# Shaping a nanobody against a PIN domain

The target is a PIN domain-containing protein from Bacteroidota, and the sequence used here may be just one domain of it. The site is mostly helical, mixing hydrophobic residues such as leucine, isoleucine and tyrosine with charged and polar ones.

Target sequence: MDRIFVDTDVIIDLLIDRKPFSDQAAIILSLSEYGNFKVYVSALTFANCYYILRKFSSHQKVISKLVQLSQIVEIMNVTKESILYSLHSSFKDFEDSIQHETAKSDTQIKLLITRNIKDYRKSNLSILSPEDYLKSL

The binder is a nanobody of 115 residues, with three loops (CDR1, CDR2 and CDR3) carried on a framework. Residues are numbered sequentially along each chain, not by an antibody scheme.

Starting nanobody: EVQLVESGGGLVQAGESLRLSCAASGSDEEFAFMGWYRQPPGKQREGVAAIDLDVRTYYAESVKGRFAISKANAKNTVYLQMNSLRPEDTAVYYCKVRTSLFSYWGQGTQVTVSS

Folding the sequences together gives this model.
Amino acid sequence: MDRIFVDTDVIIDLLIDRKPFSDQAAIILSLSEYGNFKVYVSALTFANCYYILRKFSSHQKVISKLVQLSQIVEIMNVTKESILYSLHSSFKDFEDSIQHETAKSDTQIKLLITRNIKDYRKSNLSILSPEDYLKSL
Amino acid sequence: EVQLVESGGGLVQAGESLRLSCAASGSDEEFAFMGWYRQPPGKQREGVAAIDLDVRTYYAESVKGRFAISKANAKNTVYLQMNSLRPEDTAVYYCKVRTSLFSYWGQGTQVTVSS
């Protein structure tokens, strides 16, 4: 079963219903339930989603959304090793380095999906936007 | 509340065809993803065919070339044309739609293919 890592920005688009990106994210999640691939996100994604959504919704409403998300995706640990490596990495964005290292911690993950492709241009993972991934199927 | 109505199931002989229909109501907007799952006896539910907002179609390998999903003229309605049916296609077929995080399931319709 293929394993794909989905970045926080894609999940945020889904949760705040930012068109057209929210539809693309919803399609990817639906296809993962179909089939031969599984969607992975970092534990950091959940923390970031909670922080952002709490600006617009009550704790109870935000937790309800995150419970639904947790039933669809696999959640990956953010390890000490990922943090220590990211403190010395050449990534401009510290969080993106953590996401990248988290995705790399599972050698079966070959693909990272994000709208911020330029932030990962030095990566040895395949980096695709949601739109480009859907076109490749 | 979103509600789904499936129809078209039944008992057929191997090699015959069936057409399933699913109509979703309770939303003014089109769903991002509409599709069919099936649960064979004693097995886990598996995806069969789906169609998205851009009318891209997706099929399980086991049904490619035999099954065709399409959108009807009626809003939020899809058909699954099932041709060249085999006994291993026997399952309860469920319609599923997704908006954002939420998906909605039909009650299922039985398809039985005898040899």
């Amino acid at each position: 079963m293929d394993r794909i890592f989905v970045d926080t920005d894609v999940i945020i688009d889904l949760l705040i219903d930012r068109k057209p990106f929210s539809d693309q994210a919803a399609i990817i999640l639906s296809l993962s339930e179909y089939g031969n691939f599984k969607v992975y996100v970092s534990a950091l994604t959940f923390a970031n989603c909670y922080y952002i959504l709490r600006k617009f919704s009550s704790h109870q409403k935000v937790i309800s959304k995150l419970v639904q998300l947790s039933q669809i995706v696999e959640i990956m640990n953010v390890t000490k090793e990922s943090i220590l490596y990211s403190l010395h990495s050449s990534f401009k964005d510290f969080e993106d380095s953590i996401q990248h290292e988290t995705a790399k911690s599972d050698t079966q993950i070959k693909l990272l999906i994000t709208r911020n492709i330029k932030d990962y241009r030095k990566s040895n993972l395949s980096i695709l936007s949601p739109e480009d991934y859907l076109k490749s199927l | 509340e979103v509600q789904l109505v499936e129809s078209g199931g039944g008992l057929v002989q191997a090699g015959e065809s069936l057409r399933l229909s699913c109509a979703a109501s309770g939303s003014d907007e089109e769903f991002a993803f509409m599709g069919w799952y099936r649960q064979p006896p004693g097995k886990q539910r598996e995806g069969v065919a789906a169609i998205d907002l851009d009318v891209r179609t997706y099929y399980a390998e086991s049904v490619k070339g035999r099954f065709a999903i399409s959108k009807a003229n009626a809003k939020n309605t899809v058909y699954l044309q099932m041709n060249s049916l085999r006994p291993e296609d026997t399952a309860v077929y469920y319609c599923k739609v997704r908006t954002s995080l939420f998906s909605y399931w039909g009650q299922g319709t039985q398809v039985t293919v005898s040899s």

Every structure and outcome here is computed, and none has been measured. Each mutant is built from the current lead, the best design so far, and compared with it.

## The central helix and its flanks

Q: The binder's Phe33 sits in CDR1 and its Arg56 in CDR2. How does F33L+R56W compare with the starting design?

A: It ranks far lower and is dropped. Phe33 lies against target Ile27, Ser30, Leu31 and Tyr34, while Arg56 only grazes target Leu134 and Lys135. Leucine may cover that broad patch less well than a ring, but the mutant's pose is too uncertain to assign blame.

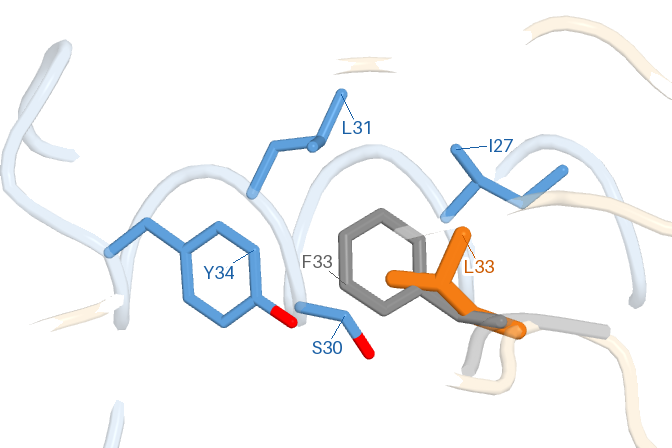
F33L beside target Ile27, Ser30, Leu31 and Tyr34, with the old side chain gray, the new one orange and target residues blue. Only one of the repeated predictions is pictured each time, with dashes for its possible hydrogen bonds; a bond that most other predictions lack is treated as absent in the text.

Q: What about a larger ring, paired with a CDR2 mutation, in F33W+Y58E?

A: This mutant underperforms badly in silico, again without a dependable pose. Tryptophan may be too bulky for the patch, and glutamate puts a charge where the binder's Tyr58 rested on target Leu31. Either could be responsible.

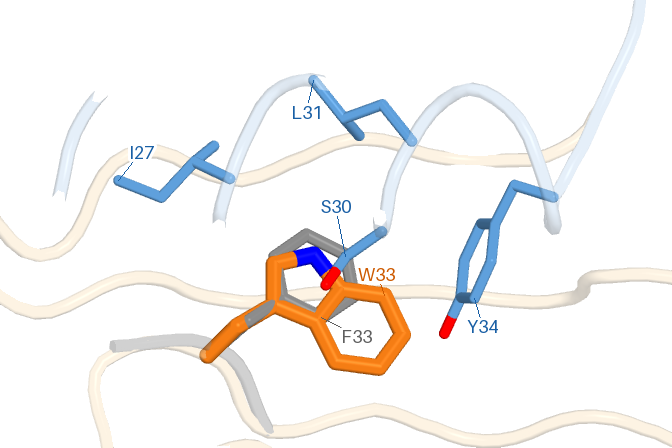
F33W laid onto the earlier design's pose, near target Ile27, Ser30, Leu31 and Tyr34.

Q: What happens when D52W+R98Y trades charges for rings in CDR2 and CDR3?

A: The ranking holds about level, so the starting design stays. The binder's Trp52 keeps aspartate's contact with target Ile27 and also reaches Leu31. Its Tyr98 merely rests on target Ser30, where arginine made a hydrogen bond while packing on Ala26 and forming a salt bridge to Glu33. Gains and losses may cancel.

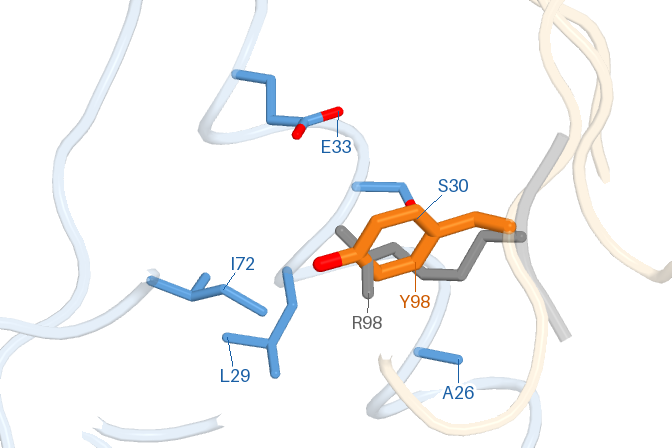
R98Y among target Ala26, Leu29, Ser30, Glu33 and Ile72.

## CDR3 and the neighbouring CDR1 edge

Q: Both mutations of K96H+L101I fall in CDR3. Where does it rank?

A: Far higher, and it becomes the current lead. The binder's Lys96 had a salt bridge to target Glu33, whereas histidine makes no lasting contact. Ile101 keeps leucine's place against target Leu15, Lys65, Gln68 and Leu69, though not Leu14, and the binder's Phe102 now reaches target Lys65. These contacts do not explain so large a gain. Isoleucine, branched close to the backbone, may steady the loop, but neither mutation is tested alone.

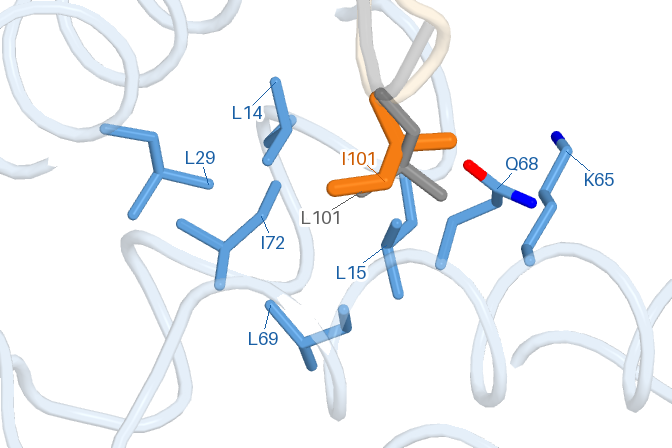
L101I surrounded by target Leu14, Leu15, Lys65, Gln68 and Leu69.

Q: How does rearranging CDR1's charges with E29S+A32R turn out?

A: It ranks lower than the current lead. The binder's Ala32 simply packed on target Asp23, while arginine forms salt bridges to Asp17 and Asp23 but comes close to the like-charged Lys19. Serine gives up the bridge from binder Glu29 to target Lys19, although binder Glu30 takes it over. On this patch of mixed charge, new attractions may be outweighed by repulsion or crowding.

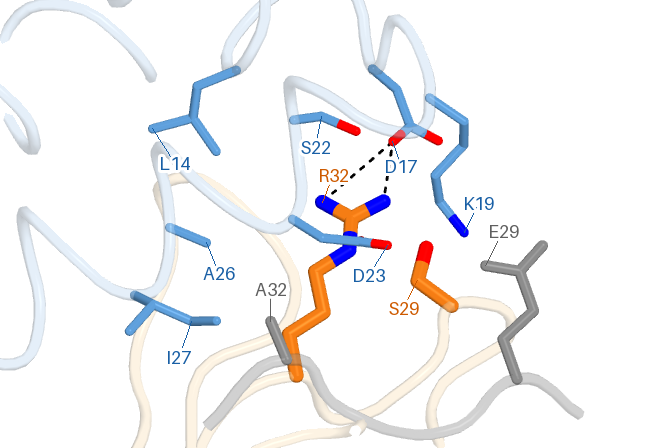
A32R and E29S near target Asp17, Lys19, Asp23 and Ala26.

Q: Back in CDR3, what does R98Q+S100F do?

A: It underperforms by a wide margin in silico, and its placement is unreliable. Glutamine cannot supply the charge that binder Arg98 offered target Glu33. Phenylalanine brings bulk and lacks the hydroxyl of binder Ser100, which hydrogen-bonded to the backbone of target Leu14. Since an earlier mutant lost Arg98 without falling, crowding at position 100 is a plausible suspect.

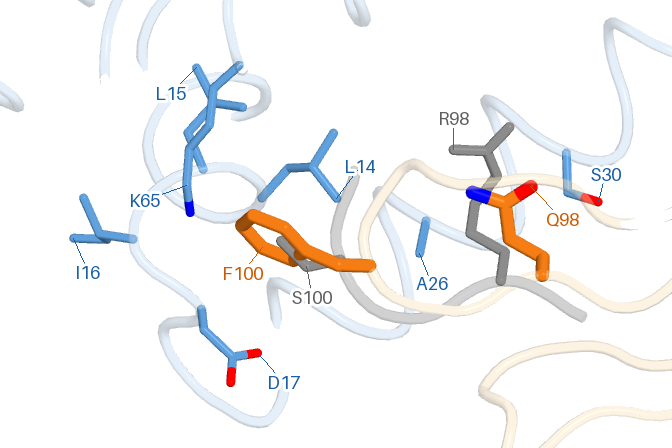
S100F and R98Q near target Leu14, Asp17, Ala26 and Ser30.

Q: And S100A+F102Y, which removes one hydroxyl from CDR3 and adds another?

A: This pair outperforms the current lead in silico and replaces it. The binder's Ala100 gives up the bond to target Leu14 and packs on Asp17, while Ile101 regains Leu14. Tyr102 keeps its ring on target Gln68, though both it and Ile101 lose Lys65. Small size may matter more than hydrogen bonding at position 100, but the credit belongs to the pair.

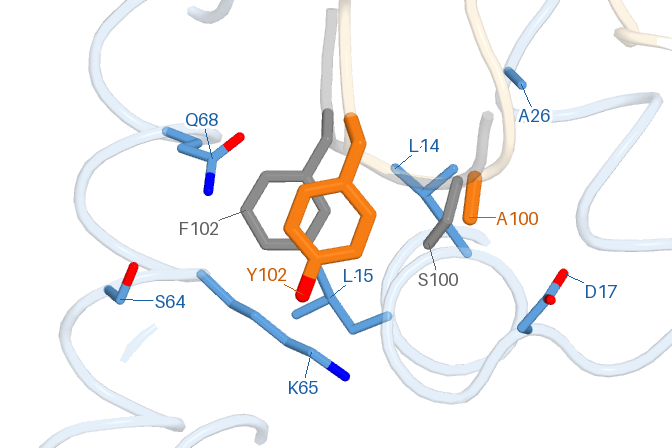
S100A and F102Y beside target Leu14, Asp17, Lys65 and Gln68.

## The aromatic contacts

Q: F33I+Y102L makes a CDR1 ring and a CDR3 ring aliphatic. What is the result?

A: The mutant ranks lower. The binder's Ile33 holds target Ile27 and Ser30 but loses Leu31, and Leu102 only brushes Gln68. Binder Glu29 also loses its bridge to target Lys19. Flat rings probably cover these helical surfaces better than branched chains do.

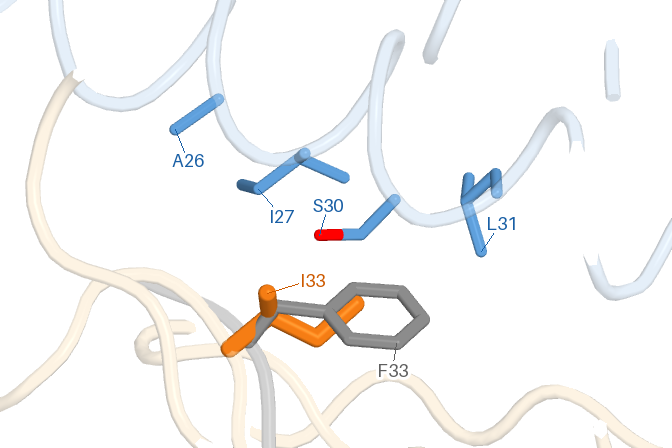
F33I against target Ala26, Ile27, Ser30 and Leu31.

Q: How does the nanobody fare with two tyrosines shortened, in Y58V+Y102T?

A: It ranks much lower. The binder's Val58 still meets target Leu31 and adds Tyr34, so contacts there show no obvious fault. Thr102 scarcely reaches target Gln68, and binder Leu53 leaves target Asp23. Threonine keeps a hydroxyl, which suggests that this group cannot stand in for the ring.

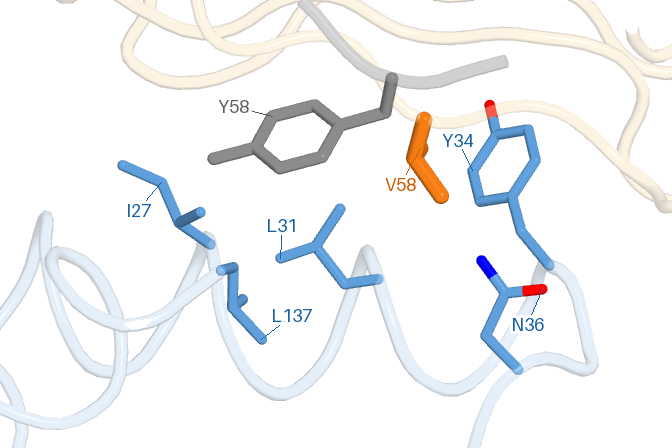
Y58V near target Ile27, Leu31, Tyr34 and Asn36.

Q: What of Y58R+Y102L at the same positions?

A: In silico, it underperforms heavily. The binder's Arg58 keeps target Leu31 and adds Asn36, while Leu102 again makes only glancing contact with Gln68. The earlier Y102L mutant fell less, so Y58R appears costlier than F33I in this setting, perhaps because it places a charge beside a hydrophobic residue.

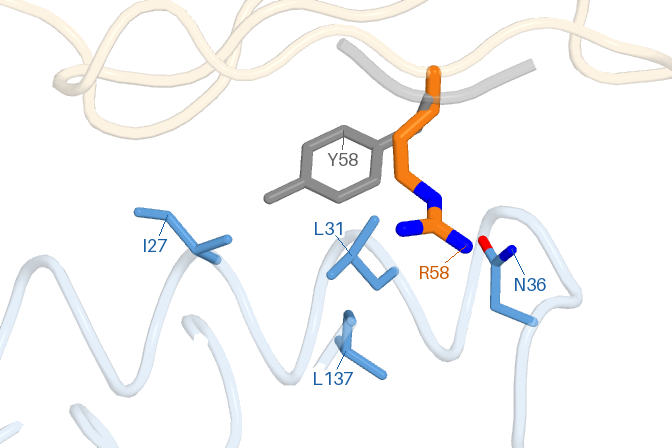
Y58R beside target Ile27, Leu31, Asn36 and Leu137.

Q: F33D+Y59R adds an acid to CDR1 and a base to CDR2. Where does it land?

A: It ranks far below the current lead. The binder's Asp33 hydrogen-bonds to target Ser30 but abandons Ile27 and Leu31. Binder position 59 makes no stable contact as either tyrosine or arginine. The likelier cause is the loss of hydrophobic cover at position 33.

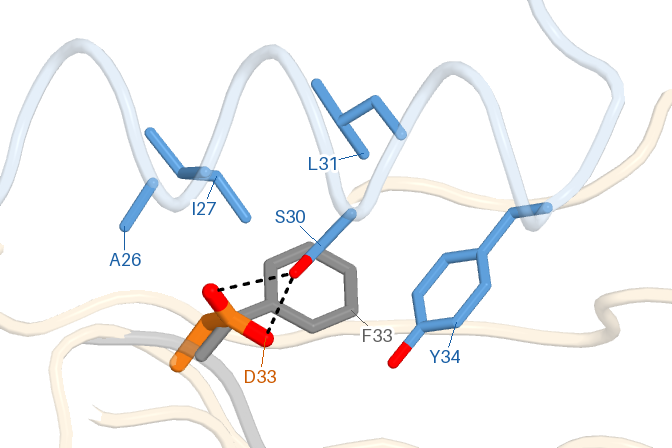
F33D facing target Ile27, Ser30, Leu31 and Tyr34.

## CDR2 and its partner loops

Q: What follows from R56F+I101L, which returns leucine to CDR3?

A: A much lower rank. The binder's Phe56 loses arginine's faint touch on target Leu134. Leu101 keeps target Leu15, Gln68 and Leu69 but trades Leu14 for Lys65, and binder Ala100 leaves target Asp17. This fits a preference for isoleucine at position 101, although R56F could contribute.

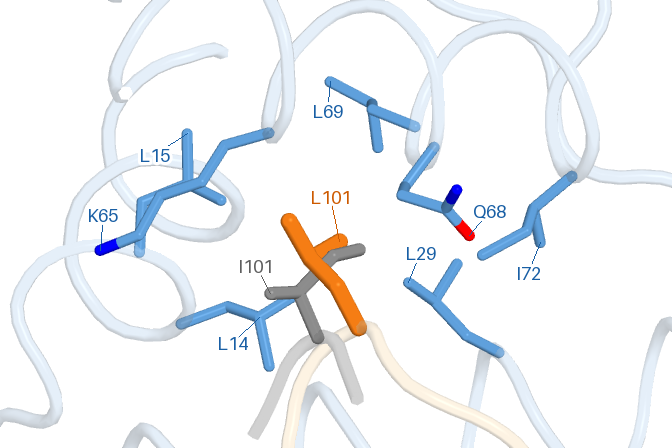
I101L among target Leu14, Leu15, Lys65, Gln68 and Leu69.

Q: Does a different partner mutation, as in D52E+I101L, change the picture?

A: This mutant also underperforms severely in silico, and no trustworthy pose emerges. Glutamate lengthens the binder acid that lay against target Ile27. The repeated fall with Leu101 strengthens the case for isoleucine, without clearing D52E.

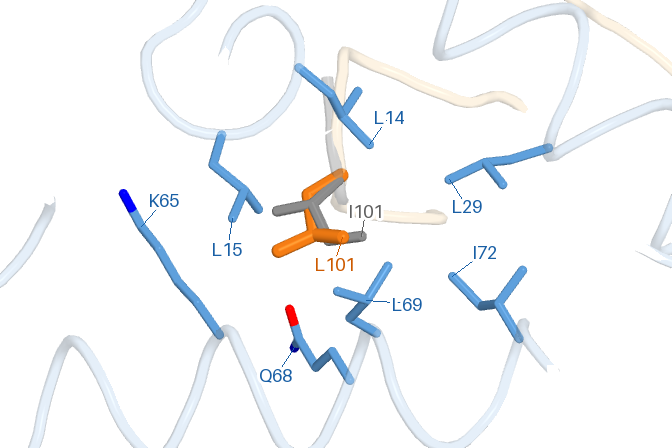
I101L with target Leu14, Leu15, Gln68, Leu69 and Ile72.

Q: How does A32L+R56L do, with leucines in CDR1 and CDR2?

A: Its rank is far lower. Despite being larger than alanine, the binder's Leu32 only skims target Lys19, Asp23 and Ala26, and Leu56 makes no lasting contact. Binder Glu29 loses its bridge to target Lys19, and framework Ala49 its backbone hydrogen bond to target Tyr34. As with arginine, bulk at position 32 may disturb the fit.

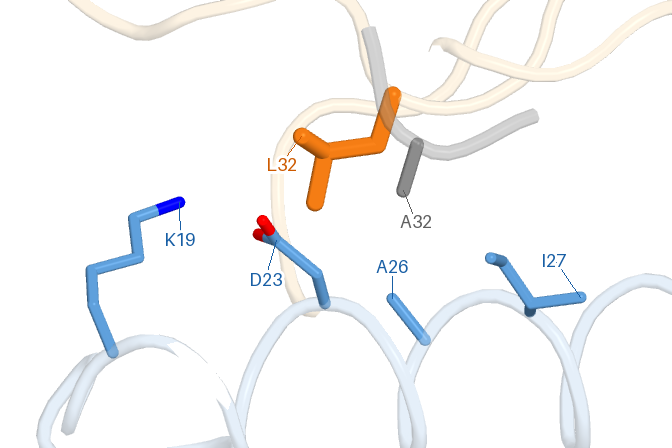
A32L near target Lys19, Asp23, Ala26 and Ile27.

Q: Where does D52E+Y102R stand?

A: Far lower than the current lead. The binder's Glu52 packs on target Ile27 as aspartate did, but Arg102 hardly meets Gln68, and binder Glu29 loses its bridge to target Lys19. Losing the ring at position 102 is again a plausible cause, though D52E has now appeared in two steep falls.

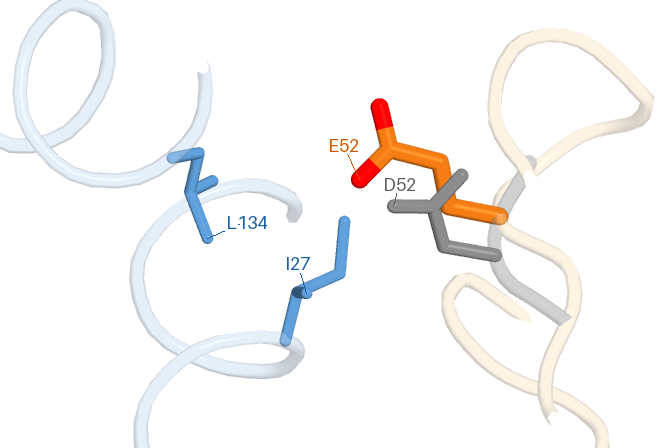
D52E with target Ile27 and Leu134.

Q: L53I+H96K changes a CDR2 side chain's branching and returns lysine to CDR3. How does it compare?

A: It outperforms the current lead in silico and takes its place. The binder's Ile53 packs on target Asp23 as leucine did. Lys96 restores the salt bridge to target Glu33, which histidine only grazed, and binder Ile101 regains target Lys65. The bridge is the most visible explanation, though L53I may help. This also suggests that the earlier gain from K96H+L101I came from the isoleucine.

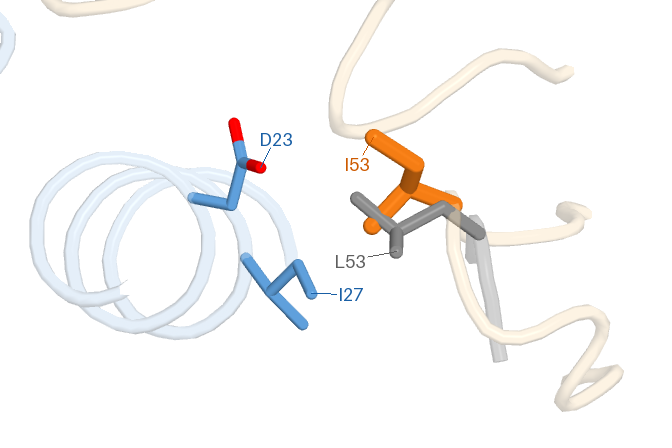
L53I beside target Asp23 and Ile27.

## The assembled interface

That mutant is the best design overall. It carries L53I+S100A+L101I+F102Y, ranks far higher than the start and has a confidently predicted interface.

Final nanobody: EVQLVESGGGLVQAGESLRLSCAASGSDEEFAFMGWYRQPPGKQREGVAAIDIDVRTYYAESVKGRFAISKANAKNTVYLQMNSLRPEDTAVYYCKVRTAIYSYWGQGTQVTVSS

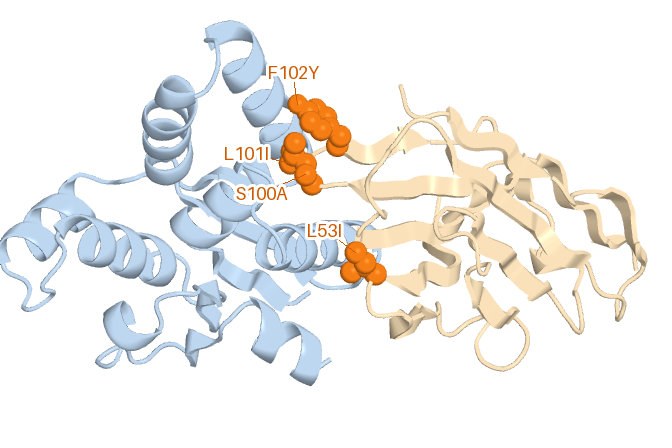
The whole final complex, with the target pale blue, the binder pale orange and side chains that differ from the start as orange spheres.

Because mutations always come in pairs, the preferences at single positions are inferences. The predictions favor a binder that covers target Ile27, Leu31 and Tyr34, using phenylalanine at position 33 and tyrosine at 58. Binder Tyr37 and Ala50 also pack on target Tyr34, which hydrogen-bonds with the binder's backbone at Trp36 and Ala49.

In CDR3, they favor isoleucine at 101 against target Leu14, Leu15 and Leu69, and an aromatic ring at 102 over target Gln68. Binder Lys96 and Arg98 complement target Glu33, although Arg98 can be replaced when D52W accompanies it. Along the edge, the favored binder has Glu29 paired with target Lys19, Ile53 on target Asp23, and small side chains at 32 and 100.

The predictions argue against bulk at binder positions 32 and 100, charge at 33 or 58, leucine at 101, and giving up the ring at 102. Glutamate at 52 and hydrophobic replacements for Arg56 also appear only in mutants that rank far lower.